# Side-chain swaps in a nanobody against AcpXL

The starting design was a 126-residue nanobody that sat against the acyl carrier protein AcpXL from Alphaproteobacteria, using mainly its CDR2 and CDR3 loops. All structures and binding effects described here are predictions, not experimental findings.

Target: MTNTFDKVADIIAETSEIERDTITPESHTIDDLGIDSLDFLDIVFAIDKEFGIKIPLEKWTQEVNDGKATTEEYFVMKNLCAKIDELVAAKAR

Starting design: QVQLQESGGGLVQAGGSLRLSCAASGRGVRGMVLGWYRQAPGKEREFVATINLIQLYNYADSVKGRFTISRDNAKNTVYLQMNSLKPEDTAVYYCAAYRRRRRGFSPENVDGVDYWGQGTQVTVSS

Predicted starting complex, target first:
Amino acid sequence: MTNTFDKVADIIAETSEIERDTITPESHTIDDLGIDSLDFLDIVFAIDKEFGIKIPLEKWTQEVNDGKATTEEYFVMKNLCAKIDELVAAKAR
Amino acid sequence: QVQLQESGGGLVQAGGSLRLSCAASGRGVRGMVLGWYRQAPGKEREFVATINLIQLYNYADSVKGRFTISRDNAKNTVYLQMNSLKPEDTAVYYCAAYRRRRRGFSPENVDGVDYWGQGTQVTVSS
Repeated sequence: MTNTFDKVADIIAETSEIERDTITPESHTIDDLGIDSLDFLDIVFAIDKEFGIKIPLEKWTQEVNDGKATTEEYFVMKNLCAKIDELVAAKAR
Repeated sequence: QVQLQESGGGLVQAGGSLRLSCAASGRGVRGMVLGWYRQAPGKEREFVATINLIQLYNYADSVKGRFTISRDNAKNTVYLQMNSLKPEDTAVYYCAAYRRRRRGFSPENVDGVDYWGQGTQVTVSS
């Protein structure tokens, strides 16, 4: 319950109607879990607050749209959590 | 409760361009995926392009590189810029809106669309 995955999964379950136990490291937050865009923005805000970071969602979205990244690289739970950890580490420096 | 109004269709010669607009209104539409589908005579309605509130978009393979979808979130309006039009693009174009659902939903599955516009005719002459 204290690692990044557990914190993010708890936020998703609290912010949306997604059941906590359906969320896995392999879950695609947009394509698999069915989170609508308004809930997703609320989830990102809650993550920013919980971890003390600023997720660069516009940059990630632009990279996906430009074909420079896949949605999986940013929005699958395990990859999202890795990006969060990177942002936390960068801010702590 | 959601209303979708398309405009911008018409007759154009092959190689030409058209821009479609769809004004969306109603409760809950802001969070929905908006998009375009088309139906040629004698064929099933097919996915063309979608875009959501955070500006993630998808295209059918047949239109990639030629069509551009965009969304003005302040106006809840979606546009389809259609370039390099081919006779095969001739169809009634429908604006569509739906809420994202759990695994198993695909934009190619038209049964998952919650709201449709009335459609606008695009005719591409050779």

Numbering runs sequentially along each chain, without an antibody scheme. In CDR2, binder L53, I54 and L56 lay on a largely hydrophobic target surface that included L38, L41 and V64, while the backbones of binder Q55 and Y57 hydrogen-bonded to target N65. CDR3 met an acidic target loop around D31 and D32. Each step altered the parent, meaning the best design up to that point.

## L to D at position 53 and Y to K at position 57

Binder L53 rested on target S37, L38 and L41, and binder Y57 lay against target N65. The predicted interaction suffered greatly from these swaps. No reliable pose emerged. A charge among the target's leucines was a plausible cause, but the two effects could not be separated.

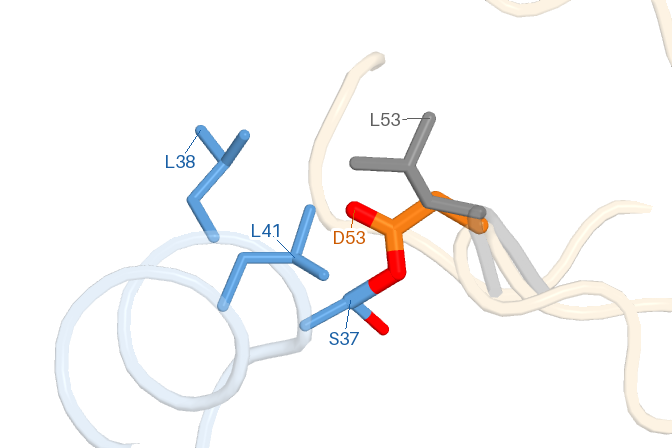
L to D at position 53, with the old side chain gray, the new one orange, and target S37, L38 and L41 blue. Dashes in these pictures mark polar contacts in a single prediction; only those that persist from model to model count as bonds in the text.

## R to K at position 103

Binder R103 shared a backbone-to-backbone hydrogen bond with target D32. With lysine, the interaction was expected to be essentially unaffected, and the parent was retained. K103 leaned against D32, suggesting that either long, basic residue could serve.

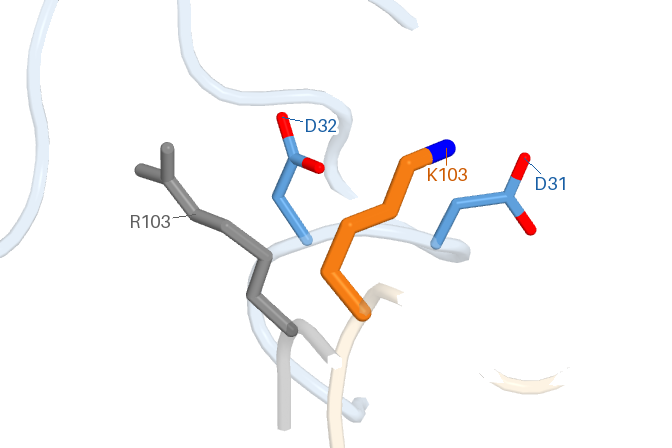
R to K at position 103, beside target D31 and D32.

## I to D at position 54

Binder I54 nestled against target F40, L41 and L57. Aspartate here yielded a far looser predicted binder, which could not be placed with confidence. Burying a carboxylate among nonpolar side chains probably cost too much in lost hydration.

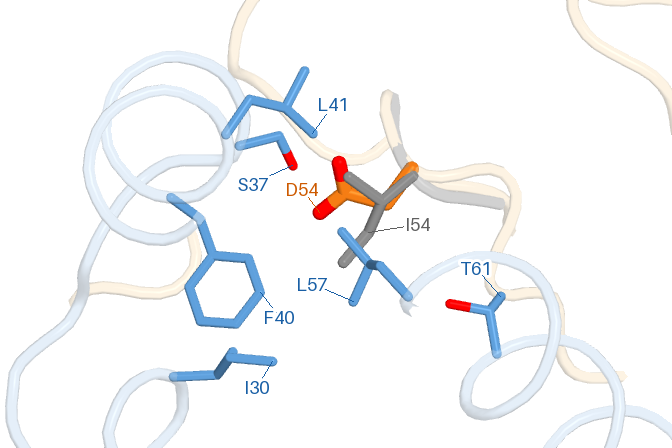
I to D at position 54, with target F40, L41 and L57.

## I to N at position 54

This step offered the same hydrophobic patch an uncharged amide in place of isoleucine. On this prediction, the swap would make binding much weaker. Again the pose was uncertain, so the difficulty appeared to extend beyond charge to polar groups generally.

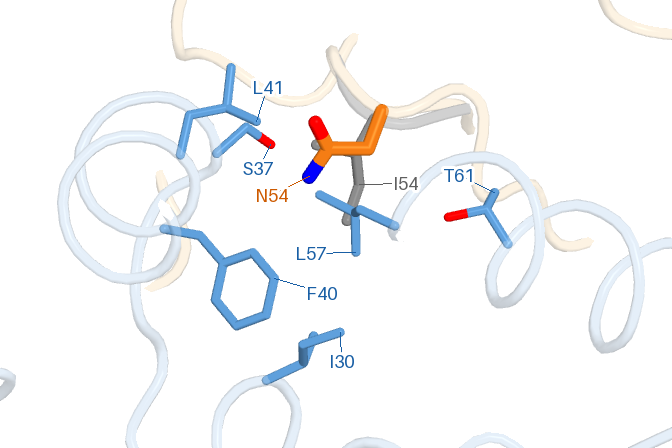
I to N at position 54, with target F40, L41 and L57.

## L to Y at position 56

Binder L56 touched target T61 and V64. Judged against the parent, tyrosine conferred diminished binding in the model. No dependable pose showed why, although the ring may have been too bulky for this helical surface.

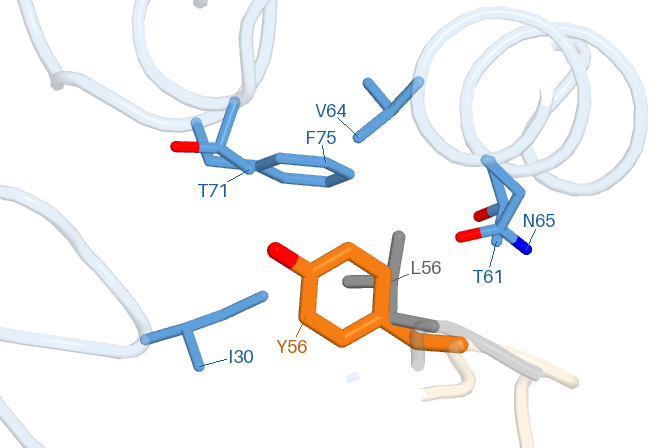
L to Y at position 56, near target T61, V64 and N65.

## R to F at position 30

Binder R30, in CDR1, only grazed target L38. According to the structural model, phenylalanine decreased binding. The variant had no reliable pose, and so faint an original contact did not explain the loss.

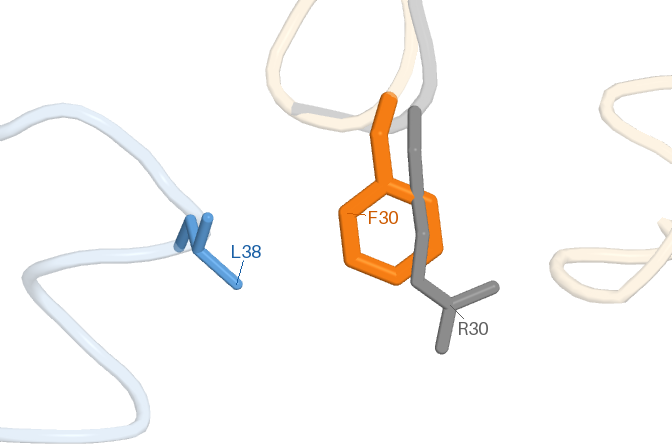
R to F at position 30, beside target L38.

## I to L at position 54

Leucine replaced the isoleucine lying on target F40, L41 and L57. The computed interaction was about the same, so the starting design remained the parent. L54 met target S37 and L41. Alongside the polar swaps, this suggested that hydrophobicity mattered more here than exact branching.

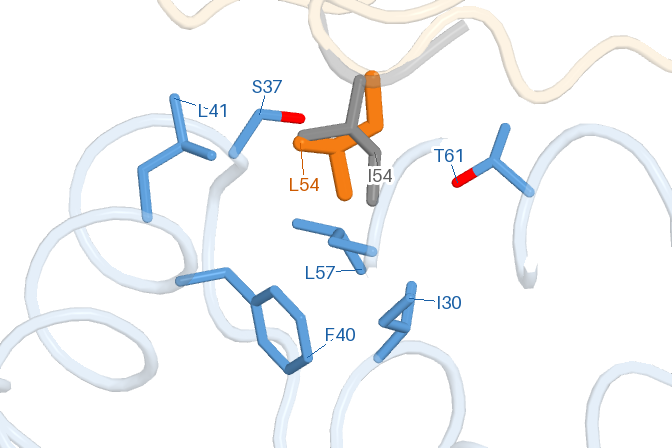
I to L at position 54, with target S37, F40, L41 and L57.

## R to S at position 100 and R to N at position 103

Binder R100 touched target I30 and G34 and formed a salt bridge with D31, while binder R103 bonded to the backbone of target D32. In this variant, interaction was predicted to be strongly favoured, and it became the parent.

S100 lay against target G34 and D36, and N103 kept the backbone bond. New hydrogen bonds joined binder N52 to target S37, and the backbone of binder G104 to that of target D31. Smaller residues may have let CDR3 settle better, outweighing the lost salt bridge, but neither swap could be credited alone.

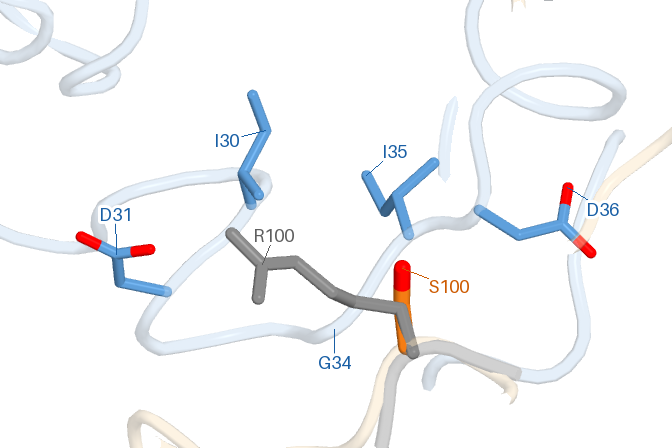
R to S at position 100, with target I30, D31, G34 and D36.

## L to Y at position 53 and L to V at position 56

Binder L53 contacted target S37, L38 and L41, and binder L56 contacted target T61 and V64. Together, the swaps yielded a looser binder in the model and were dropped.

The pose shifted. Y53 reached target I30, I35, D36, S37 and F40, hydrogen-bonding to the I35 backbone, while V56 met target V64 and T71. Binder N52 lost its bond to target S37 and binder I54 left target L41, so the new seating perhaps cost more than it gained.

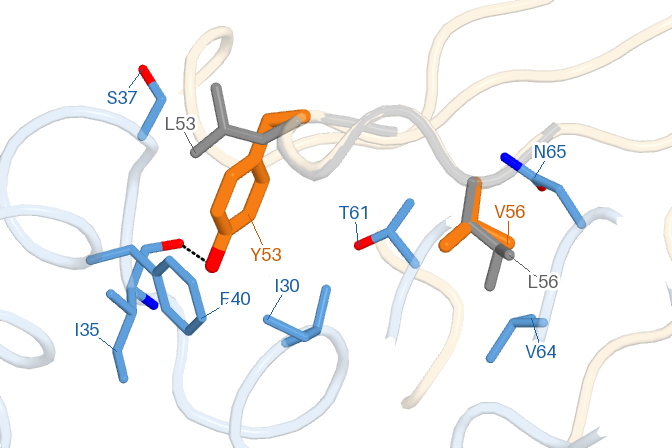
L to Y at position 53 and L to V at position 56, with the old binder overlaid on the new pose near target I35, S37, T61 and V64.

## L to Y at position 53

Here only the leucine on target S37, L38 and L41 changed. The prediction was that this would make binding stronger, and the swap was carried forward.

Y53 covered target S37 and L38, and its backbone hydrogen-bonded to S37, which lost its bond to binder N52. Binder I54 traded target L41 for S37. The flat ring probably suited this surface. The comparison also implicated valine 56 in the previous loss, at least alongside Y53.

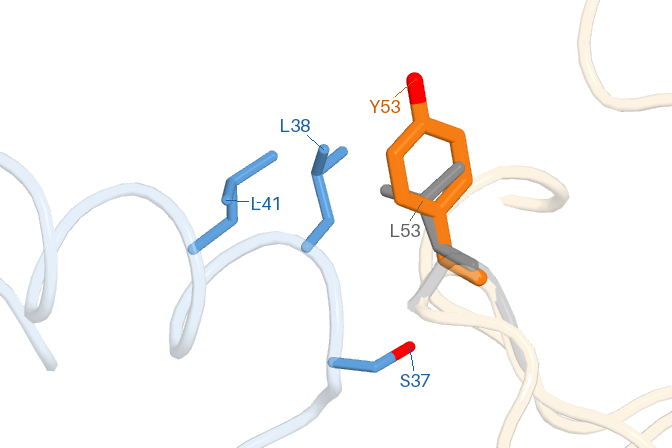
L to Y at position 53, with target S37, L38 and L41.

## Y to W at position 53

Binder Y53 lay over target S37 and L38. Relative to the parent, tryptophan conferred greatly diminished predicted binding. W53 touched target I30 and S37 in a shifted pose without the backbone bond, and binder L56 left target F75. The double ring seemed too large for the earlier seating.

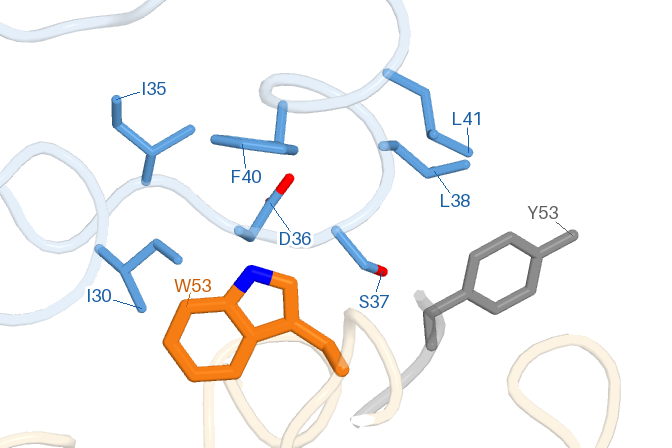
Y to W at position 53, near target I30, S37 and L38.

## Y to V at position 53 and G to E at position 104

Binder Y53 covered target S37 and L38, and binder G104 shared a backbone bond with target D31. According to the model, these swaps sharply decreased binding.

V53 kept its hold on target S37 but missed L38, and E104 found no stable partner. Reduced coverage, repulsion from the acidic loop or the loss of glycine's flexibility could each have contributed.

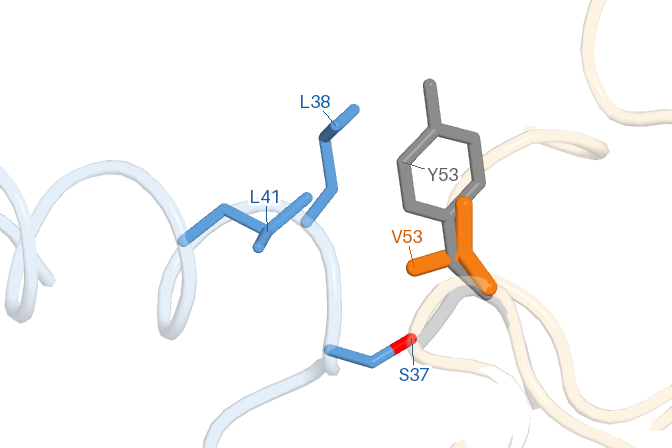
Y to V at position 53, with target S37, L38 and L41.

## R to D at position 99

Binder R99 had no lasting contact with the target. The modelled interaction benefited from aspartate, and this variant became the parent.

D99 made no lasting contact either. However, binder N52 and S100 gained hydrogen bonds to target D31, while S100 left target G34 and D36, and binder R102 lost a bond to target T22. The effect was presumably indirect, perhaps a rearrangement of the arginine-rich loop.

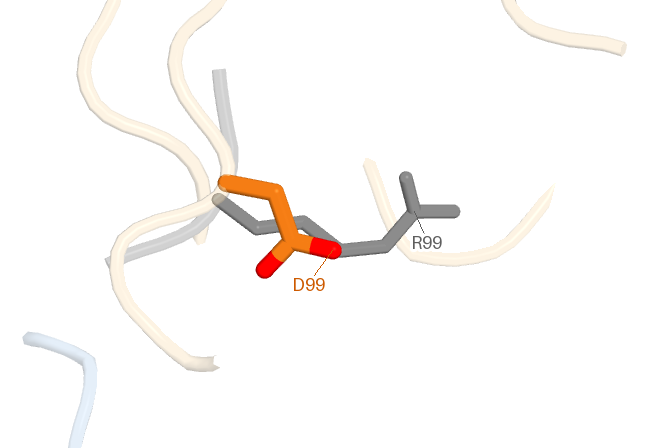
R to D at position 99, with no target residue near enough to draw.

## Y to I at position 57

Binder Y57 rested on target N65 and bonded to it through the backbone. With isoleucine, interaction was expected to be largely unaffected, and tyrosine stayed. I57 kept both contacts, suggesting that the ring was dispensable.

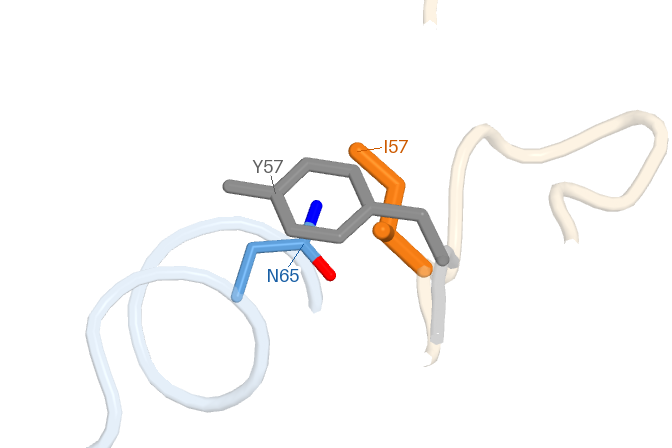
Y to I at position 57, beside target N65.

## R to S at position 101

Binder R101 formed salt bridges with target D36 and D39. Serine at this position yielded a looser predicted binder. S101 touched target G34, I35 and D36 and made a backbone bond with G34, while binder R30 left target L38. The new contacts apparently could not replace the long side chain's engagement of both acids.

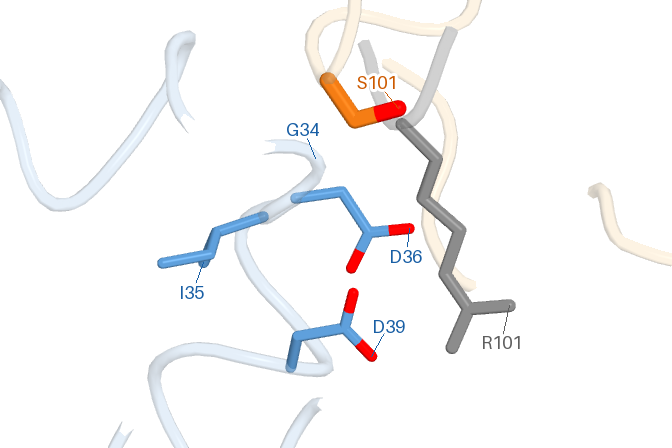
R to S at position 101, with target G34, I35, D36 and D39.

## V to N at position 33

Binder V33, in CDR1, merely brushed target D31. On this prediction, asparagine would make binding far weaker. N33 held no steady contact, the pose moved, and the bonds from binder N52 to target D31 and binder Y53 to target S37 disappeared. Valine may have supported the binding loops from within the nanobody.

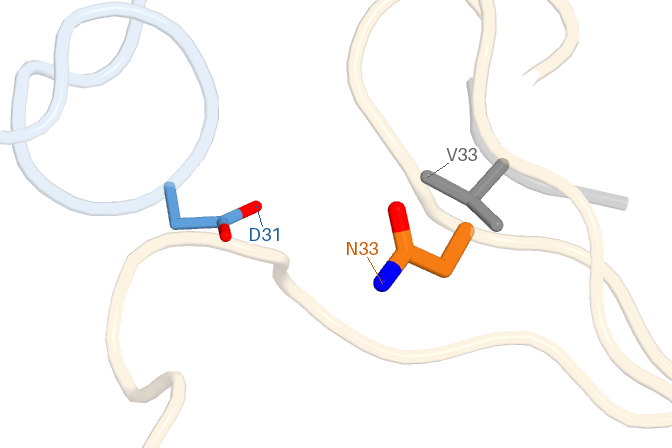
V to N at position 33, beside target D31.

## V to N at position 33 and Q to L at position 55

Binder V33 skimmed target D31, and the backbone of binder Q55 bonded to target N65. Against the parent, the pair conferred much poorer computed binding. L55 kept the backbone bond, but N33 again lacked a partner and the pose shifted. The swap at position 33 was probably sufficient to explain the loss.

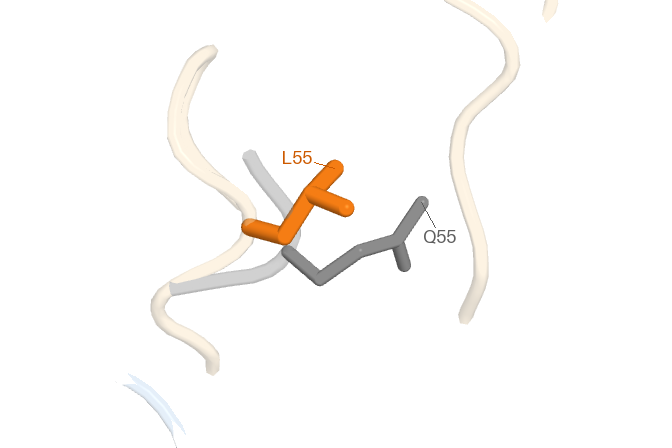
Q to L at position 55, with no target residue near enough to draw.

## R to H at position 101 and G to T at position 104

Binder R101 paired with target D36 and D39, while binder G104 now only grazed target D31 and D32. According to the model, the swaps left binding about unchanged, and the parent was kept.

H101 touched target D36 and hydrogen-bonded to D39, T104 bonded to target D32, and binder S100 regained target D36. These contacts may have offset the lost salt bridges.

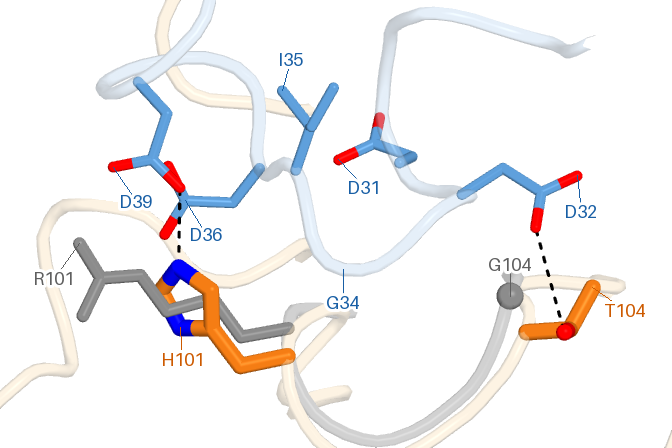
R to H at position 101 and G to T at position 104, with target D31, D32, D36 and D39.

## The final design and what AcpXL wants from a binder

The best design carried L to Y at position 53, R to D at position 99, R to S at position 100 and R to N at position 103. Its predicted binding was far better than the starting design's, and its interface was modelled with confidence.

Final design: QVQLQESGGGLVQAGGSLRLSCAASGRGVRGMVLGWYRQAPGKEREFVATINYIQLYNYADSVKGRFTISRDNAKNTVYLQMNSLKPEDTAVYYCAAYDSRRNGFSPENVDGVDYWGQGTQVTVSS

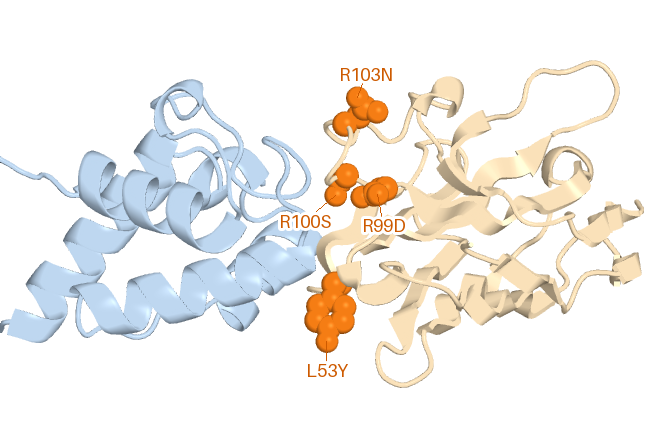
The final complex, with the target pale blue, the binder pale orange and the side chains that differ from the start as orange spheres.

The predictions favoured a closely fitted, largely hydrophobic CDR2. Position 53 did best with tyrosine over target S37, L38 and L41, position 54 with isoleucine or leucine, and position 56 with leucine against target T61 and V64. Binder positions 55 and 57 held target N65 through their backbones, and position 57 accepted isoleucine as well as tyrosine.

On the target's acidic side, the placement of charge seemed to matter more than its amount. The predictions favoured binder R101 reaching target D36 and D39, with histidine tolerated alongside T104. They also favoured aspartate at position 99 and the small polar pair S100 and N103 over the original arginines. In that arrangement, binder N52, S100 and the F105 backbone all hydrogen-bonded to target D31.

The predictions argued against polar residues at binder position 54, tryptophan at 53, tyrosine or valine at 56, and serine at 101. They also disfavoured phenylalanine at 30 and asparagine at 33, showing that a position with little target contact was not necessarily free to change.